# Tuning a minibinder against a winged helix-turn-helix regulator

The target was a winged helix-turn-helix transcriptional regulator from Bacillota, possibly just one domain of it. Its site consisted of a loop and neighbouring helical surfaces, mixing greasy and polar side chains.

Target sequence: MQCKVINSLYHTINSIKLRQKEPKILQGITTLNQSDIEFIDVLNLNPHQNATALAKLLNISRGAVSQSLGRLEKLGIIERVPVKGNLKEKIIQLTDLGKEIKKEKDLQHQQANQQMCSFLRGLKTNQLEAIMMFLDKVHTLDISRFDCLEHHCAIEEKGEQHA

Starting binder: MKWKKLEFDLDYTDSNGKRHRLRVRIIAVKNPDGSYTIMYVFATPEDGNLFELSEDLVKAIKEEALKILNQ

Computed backbone of the complex, before any changes:
Amino acid sequence: MQCKVINSLYHTINSIKLRQKEPKILQGITTLNQSDIEFIDVLNLNPHQNATALAKLLNISRGAVSQSLGRLEKLGIIERVPVKGNLKEKIIQLTDLGKEIKKEKDLQHQQANQQMCSFLRGLKTNQLEAIMMFLDKVHTLDISRFDCLEHHCAIEEKGEQHA
Amino acid sequence: MKWKKLEFDLDYTDSNGKRHRLRVRIIAVKNPDGSYTIMYVFATPEDGNLFELSEDLVKAIKEEALKILNQ
Repeated sequence: MQCKVINSLYHTINSIKLRQKEPKILQGITTLNQSDIEFIDVLNLNPHQNATALAKLLNISRGAVSQSLGRLEKLGIIERVPVKGNLKEKIIQLTDLGKEIKKEKDLQHQQANQQMCSFLRGLKTNQLEAIMMFLDKVHTLDISRFDCLEHHCAIEEKGEQHA
Repeated sequence: MKWKKLEFDLDYTDSNGKRHRLRVRIIAVKNPDGSYTIMYVFATPEDGNLFELSEDLVKAIKEEALKILNQ
């Protein structure tokens, strides 16, 4: 059992690392990457911005902004709208399609959070405490990896218990 | 730009033989040639556990969506 817990920890860590490398919010049916998702979020919170303002908000270069905006415009997710009285400057805004994609993305995130909350609410207090104690021990020992303990602990425990 | 939302149920059997019922939500854009590009997919299992969409599942979702869109 002890080695199953440790192995499960590292399996979970590795699985999370892989998920972060390969975003799964929009799957192989569409081509939005993590940068595109960040643009959608920023535009939803900050309407009526030009490309220069977006570069500052996202902390990226003007060239990176231009590349992302070109892709999102081709997909119909954003549009460029001239400012009245200033034909050199365009504001960037989400289209109705872009707003709908944002809404669906947020719903997906909310449903995943609700599922985790429901699971945790189903645990007894002593179960939650045991989980917290384990996680705190992992954090406090400040080592990069624990080896499987079964061969060390189980062999010694079997000898003592059999005796 | 013309786009549609779809929502439907799909029965899926994974590579381990476990059966799932999924609630699928899709945003699709109609191309000028009359075909559809699927822009967004979200699938939630009835048993509540999120899981990765395999290539086979993505294909099944896309096929069902296009069947509905092209009726």

The 71-residue binder faced the site mainly with three strands and adjoining loops. Every structure and outcome here was computed, and nothing was measured. Each design was made from, and compared with, the best design so far. Mutations always refer to the binder, and their contact partners to the target.

## Design 1

Arg25Gln, Ile27Lys and Asn49Arg gave a large predicted loss, with no reliable pose. On the binder's second strand, Arg25 had formed a salt bridge with target Glu104, and Ile27 had rested against Glu100 and Ile101. Removing that charge pair and putting a charge on a packing surface were both plausible causes. Binder Asn49 had only grazed Gln115.

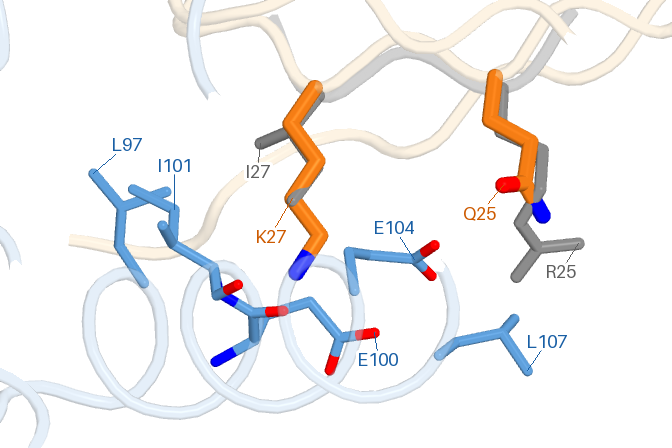
Ile27Lys and Arg25Gln overlaid on the starting pose near target Glu100, Ile101 and Glu104, with old side chains gray, new ones orange and target residues blue. Each close-up shows one of several predicted models, with close polar atoms joined by dashes; a bond that most other predictions lack is treated as absent in the text.

## Design 2

Val29Ala with Phe42Leu was predicted to be harmful. Alanine hardly reached target Leu97, which valine had covered, and leucine kept Gln108 but gave up Gln111. Binder Leu50 also left Ala112. Reduced packing may explain the loss, though neither mutation was tested alone.

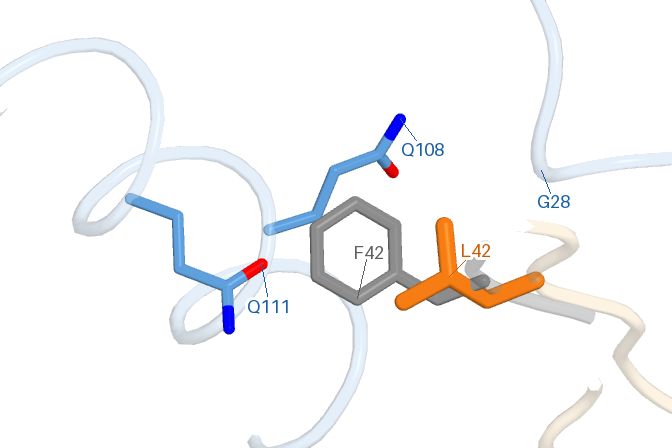
Phe42Leu beside target Gln108 and Gln111.

## Design 3

A large predicted loss followed Arg25Met, Ile27Phe, Ile38Thr and Val41Tyr. The model could not place the binder with confidence. Methionine could not replace the salt bridge to target Glu104, and the two new rings may have crowded Ile101 and the loop around Gln27.

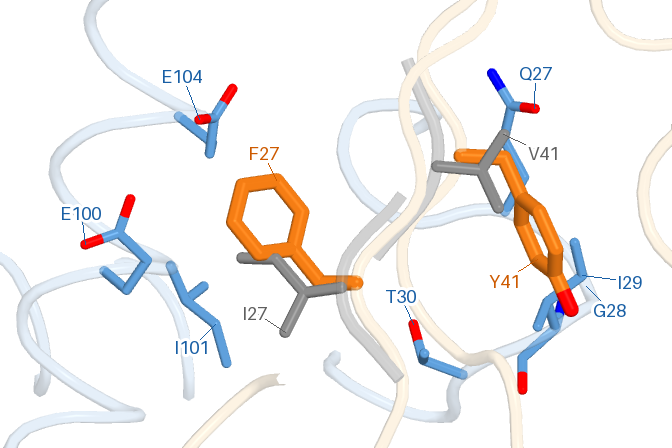
Ile27Phe and Val41Tyr overlaid on the starting pose near target Gln27, Ile29 and Ile101.

## Design 4

Ile38Ala, Met39Ile and Leu50Arg were predicted to be harmless but no improvement, so they were not kept. Ala38 settled against target Ile29. Ile39 retained the backbone hydrogen bond to Thr30 but lost Leu75, while Arg50 traded Ala112 for the like-charged Arg19. The changes seemed to cancel.

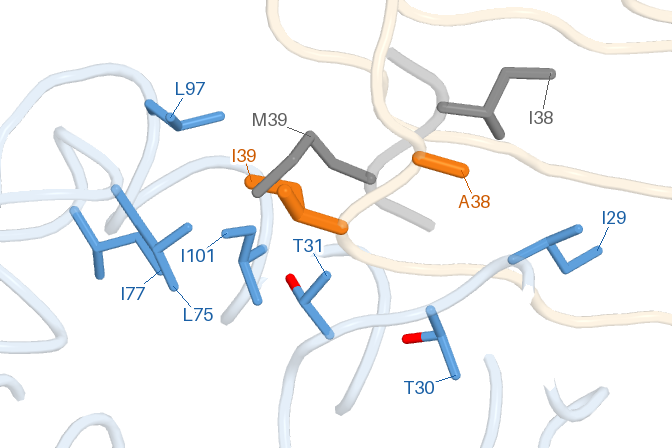
Met39Ile and Ile38Ala near target Ile29, Thr30 and Leu75.

## Design 5

Arg25Trp, Tyr40Arg and Glu52Gly were predicted to be very harmful, and no convincing complex emerged. Binder Tyr40 had lain against target Glu104 and Lys105, hydrogen bonding to the Glu104 backbone and to Gln108. Arginine replaced that flat ring with a flexible, charged chain, while position 25 again lost its salt bridge.

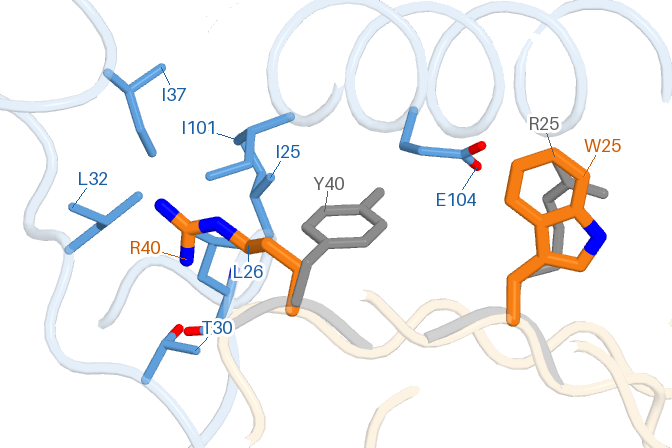
Tyr40Arg and Arg25Trp overlaid on the starting pose near target Thr30, Ile101 and Glu104.

## Design 6

The loop mutations Asn49Ser, Glu52Tyr and Leu53Met produced a predicted loss. Ser49 dropped a faint contact with target Gln115, Tyr52 gained Leu26, and Met53 stayed on Gln27. These contacts offered no clear explanation.

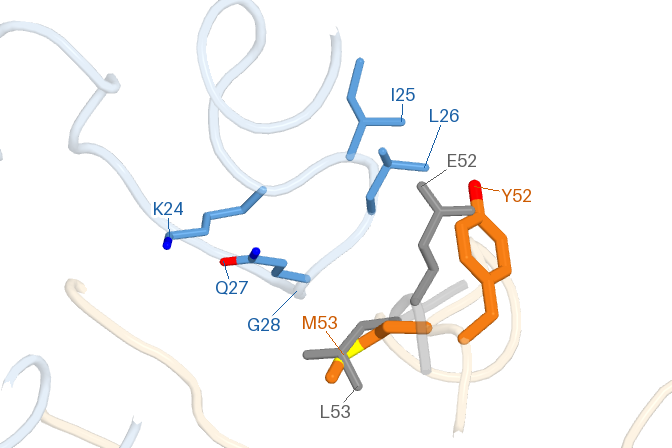
Leu53Met and Glu52Tyr beside target Leu26 and Gln27.

## Design 7

Phe42Met with Glu52Asp was predicted to be harmless, an even result that left the starting design in place. Met42 touched target Gln108 but not Gln111, and neither acid at position 52 made a lasting contact. The ring at 42 therefore looked dispensable, which cast some suspicion on Val29Ala in design 2.

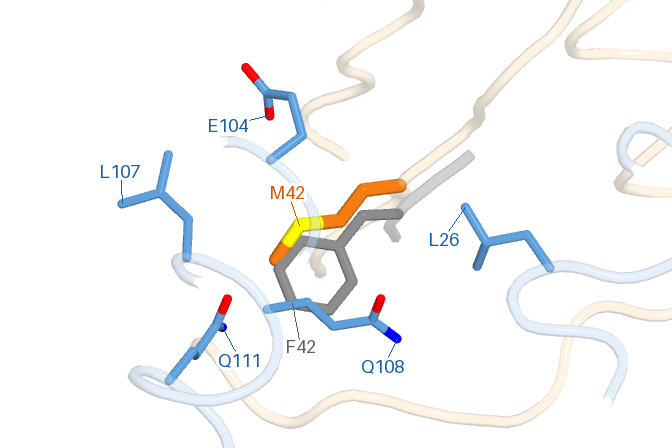
Phe42Met beside target Gln108 and Gln111.

## Design 8

Lys5Ala, Ile27Val, Leu50Asp and Val58Ile brought a large predicted loss and no dependable pose. Binder Lys5, on the first strand, had bridged target Glu100 and Glu104, which alanine could not do. Valine also offered Ile101 less surface, and aspartate put a charge where leucine had met Ala112. Any of these could have contributed.

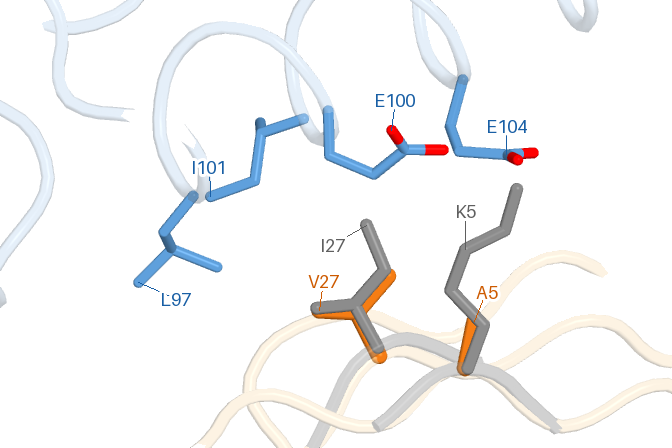
Ile27Val and Lys5Ala overlaid on the starting pose near target Glu100, Ile101 and Glu104.

## Design 9

Lys5Arg, Tyr40Trp, Leu50Ile and Leu53Lys came out as predicted to be harmless, without displacing the best design so far. In a shifted pose, Arg5 preserved both salt bridges. Trp40 lost tyrosine's hydrogen bonds but spread over target Ile37, Ile101, Lys105 and Gln108. Ile50 lost contact, and Lys53 moved to target Ile25. Conserving the charge and the ring may have been enough.

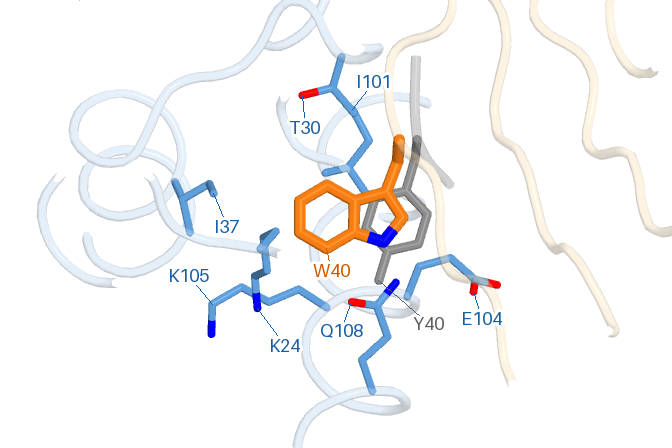
Tyr40Trp among target Ile37, Ile101, Lys105 and Gln108.

## Design 10

Lys5Phe, Tyr40Leu, Thr44Ile and Leu53Ala were predicted to be strongly harmful, leaving the binding mode uncertain. Unlike design 9, this removed both the charge facing target Glu100 and Glu104 and the ring at binder position 40, a plausible reason for the difference.

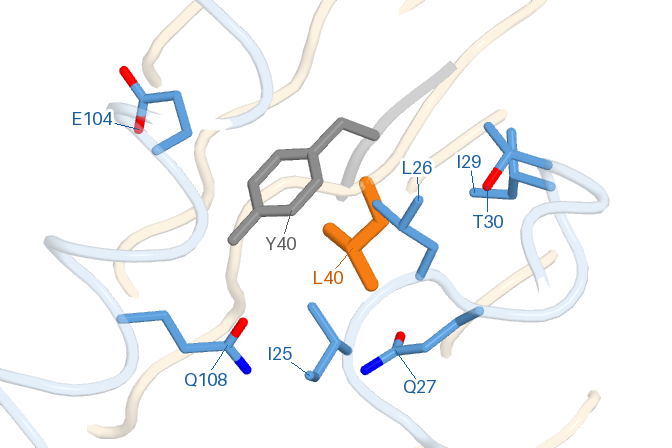
Tyr40Leu overlaid on the starting pose near target Thr30, Glu104 and Gln108.

## Design 11

Ile38Leu with Phe42Ser was predicted to be helpful and became the best design so far. Isoleucine had only brushed target Thr30, whereas Leu38, on the third strand, nestled against Ile29 and made a backbone-to-backbone hydrogen bond with Thr31. Ser42 still touched Gln108. A closer fit to the target loop was a likely explanation, although the mutations were not separated.

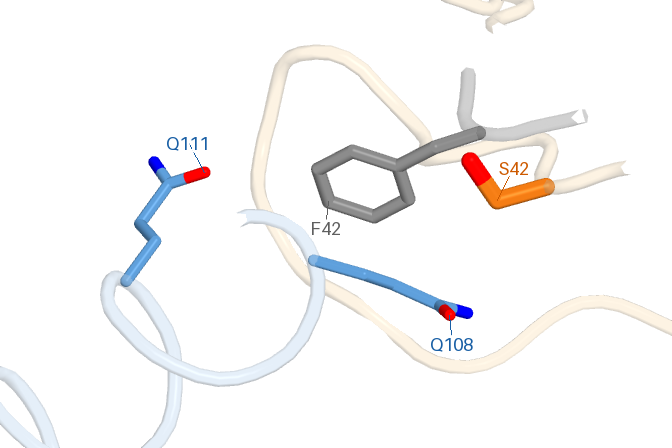
Phe42Ser beside target Gln108 and Gln111.

## Design 12

Leu38Lys, Glu46Ile, Leu50Phe and Lys62Arg caused a large predicted loss. Lys38 gave up target Ile29 and the Thr31 hydrogen bond, suggesting that a charge suited this greasy spot poorly. Arg62 also left Ile29, for Gln27, while Ile46 and Phe50 made only glancing contacts. The pose moved, and new backbone bonds from binder Met39 did not compensate.

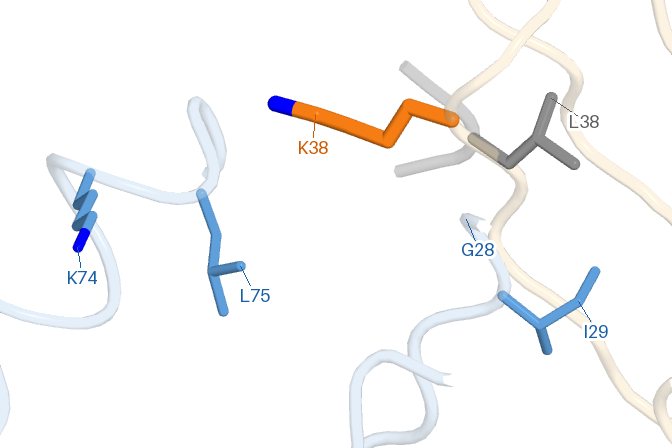
Leu38Lys near target Gly28, Ile29, Lys74 and Leu75.

## Design 13

Met1Tyr, Lys5Arg and Arg25Phe were predicted to be harmful. Tyr1 lost target Leu75, and Arg5 paired only with Glu104, releasing Glu100. Phe25 lay against Glu104 and Gln108 but could form no salt bridge. Since design 9 had tolerated Arg5, the other two mutations were likelier causes.

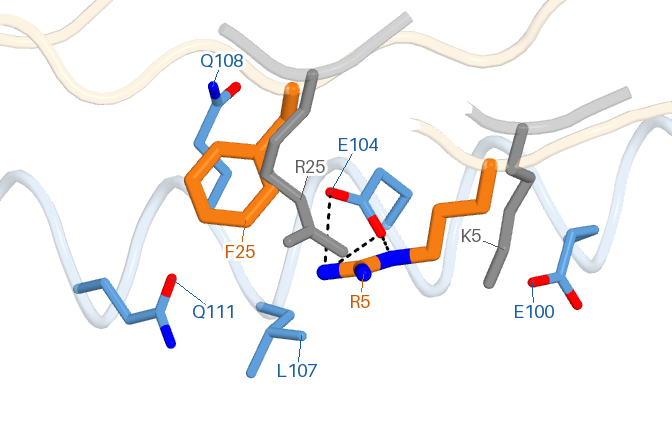
Lys5Arg and Arg25Phe near target Glu100, Glu104 and Gln108.

## Design 14

Arg25Lys with Thr37Val was a predicted loss. Lysine kept the salt bridge to target Glu104 but lost arginine's packing on Leu107, and the pose shifted. Binder position 37 skimmed Thr31 either way. Arginine's longer, flatter side chain may thus have mattered along with its charge.

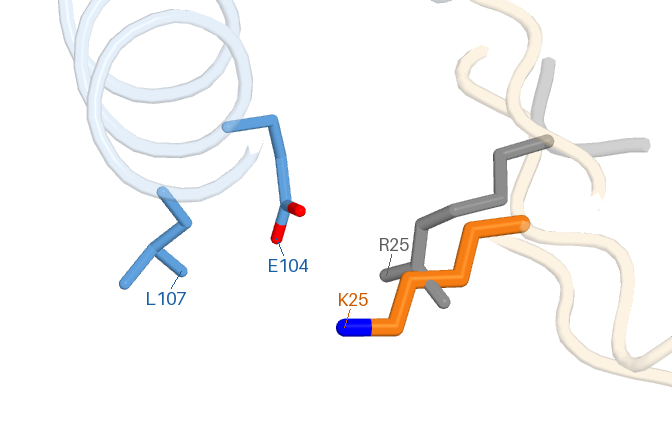
Arg25Lys beside target Glu104 and Leu107.

## Design 15

Glu7Ile, Tyr40Phe, Lys59Ile and Leu66Val delivered a predicted gain, and all were carried forward. Phe40 lost the hydrogen bond to target Gln108 and only grazed Lys105, and the other three had no persistent target contact. Elsewhere, binder Lys5 gained packing on Glu104, and Met39 on Ile101. The mutated residues' own contacts did not explain the gain.

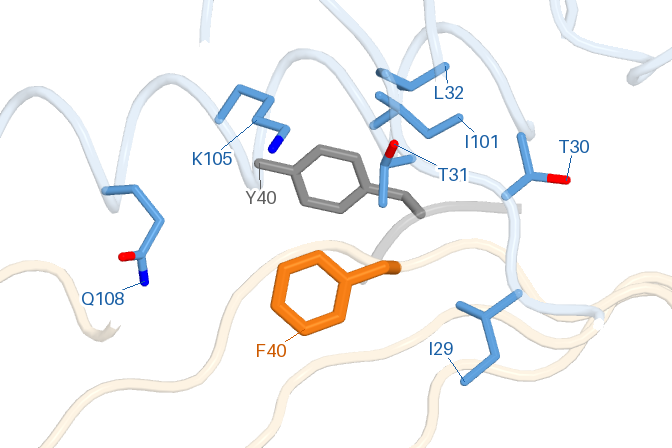
Tyr40Phe near target Ile101, Lys105 and Gln108.

## Design 16

Met39Leu, Pro45Asp and Val58Leu were predicted to be helpful, making this the best design so far. Leu39 kept target Ile101 while releasing Leu75 and Ile77. On the binder's helix, the longer Leu58 added Lys24 to valine's contacts with Leu26 and Ile29. Asp45 stayed clear of the target, but nearby binder Leu50 picked up Gln111, Ala112 and a backbone hydrogen bond to Gln115. Better contact on both flanks may have driven the gain.

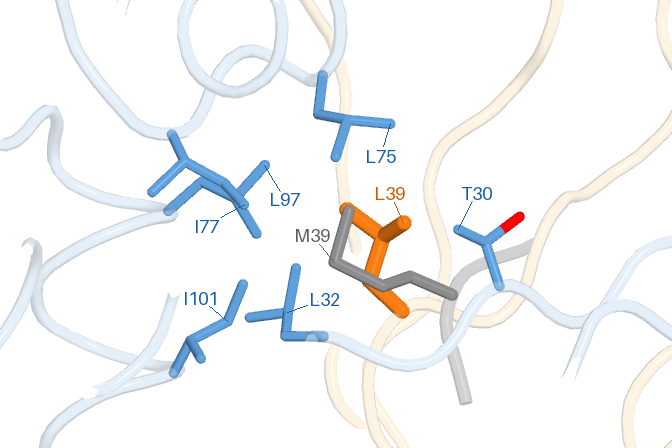
Met39Leu near target Leu75, Ile77 and Ile101.

## Design 17

Arg25Glu, Val29Ile, Leu38Glu and Phe40Met led to a large predicted loss and a shifted pose. Glu25 turned the salt bridge with target Glu104 into a meeting of like charges. Glu38 lost Ile29 and the backbone bonds that leucine by then made with Gly28 and Thr30. Met40 swapped Gln108 for Ile101, and binder position 29 stayed peripheral. The two new acids were the most plausible causes.

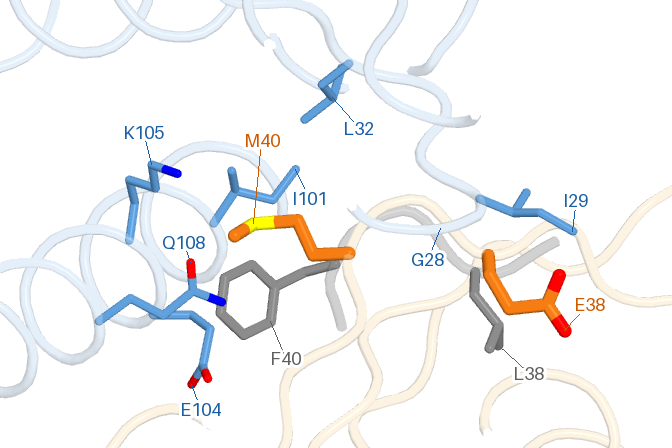
Phe40Met and Leu38Glu near target Ile29, Ile101 and Glu104.

## What the predictions favored

Design 16 was the overall best, a large predicted gain over the start with a confidently modelled interface. It carried Glu7Ile, Ile38Leu, Met39Leu, Tyr40Phe, Phe42Ser, Pro45Asp, Val58Leu, Lys59Ile and Leu66Val.

Final binder: MKWKKLIFDLDYTDSNGKRHRLRVRIIAVKNPDGSYTLLFVSATDEDGNLFELSEDLLIAIKEEAVKILNQ

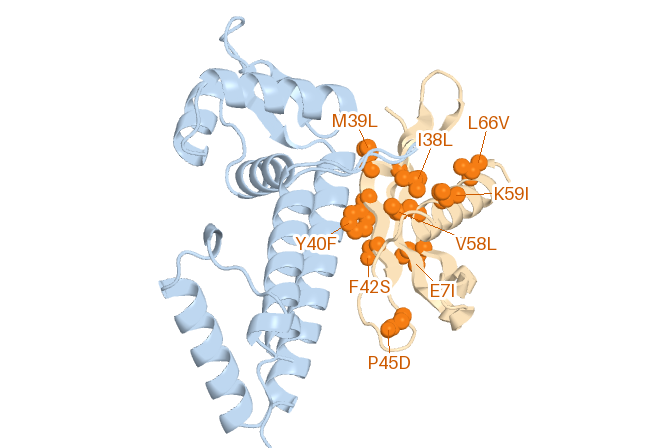
The final complex, with the target pale blue, the binder pale orange and side chains changed from the start as orange spheres.

Along the target's helical face, the predictions favored positive charge opposite Glu100 and Glu104, supplied by binder Lys5 and Arg25. Binder Trp3 covered target Leu97, while Ile27 and Leu39 covered Ile101. Position 40 did best with an aromatic ring, lying against target Glu104, Lys105 and Gln108, and did not need tyrosine's hydroxyl.

At the target loop, the predictions favored nonpolar side chains and backbone pairing. Binder Leu38 bonded to Gly28 and Thr30 and, with Leu58 and Lys62, packed around Ile29. On the other flank, binder Leu50 met Gln111 and Ala112, while position 42 could be small.

The changes to avoid were replacing binder Arg25 or Ile27, removing the charge at 5 or the ring at 40, and putting a polar or charged side chain at 38. Each appeared only in designs with a predicted loss, though always alongside other mutations, so its individual cost remained an inference.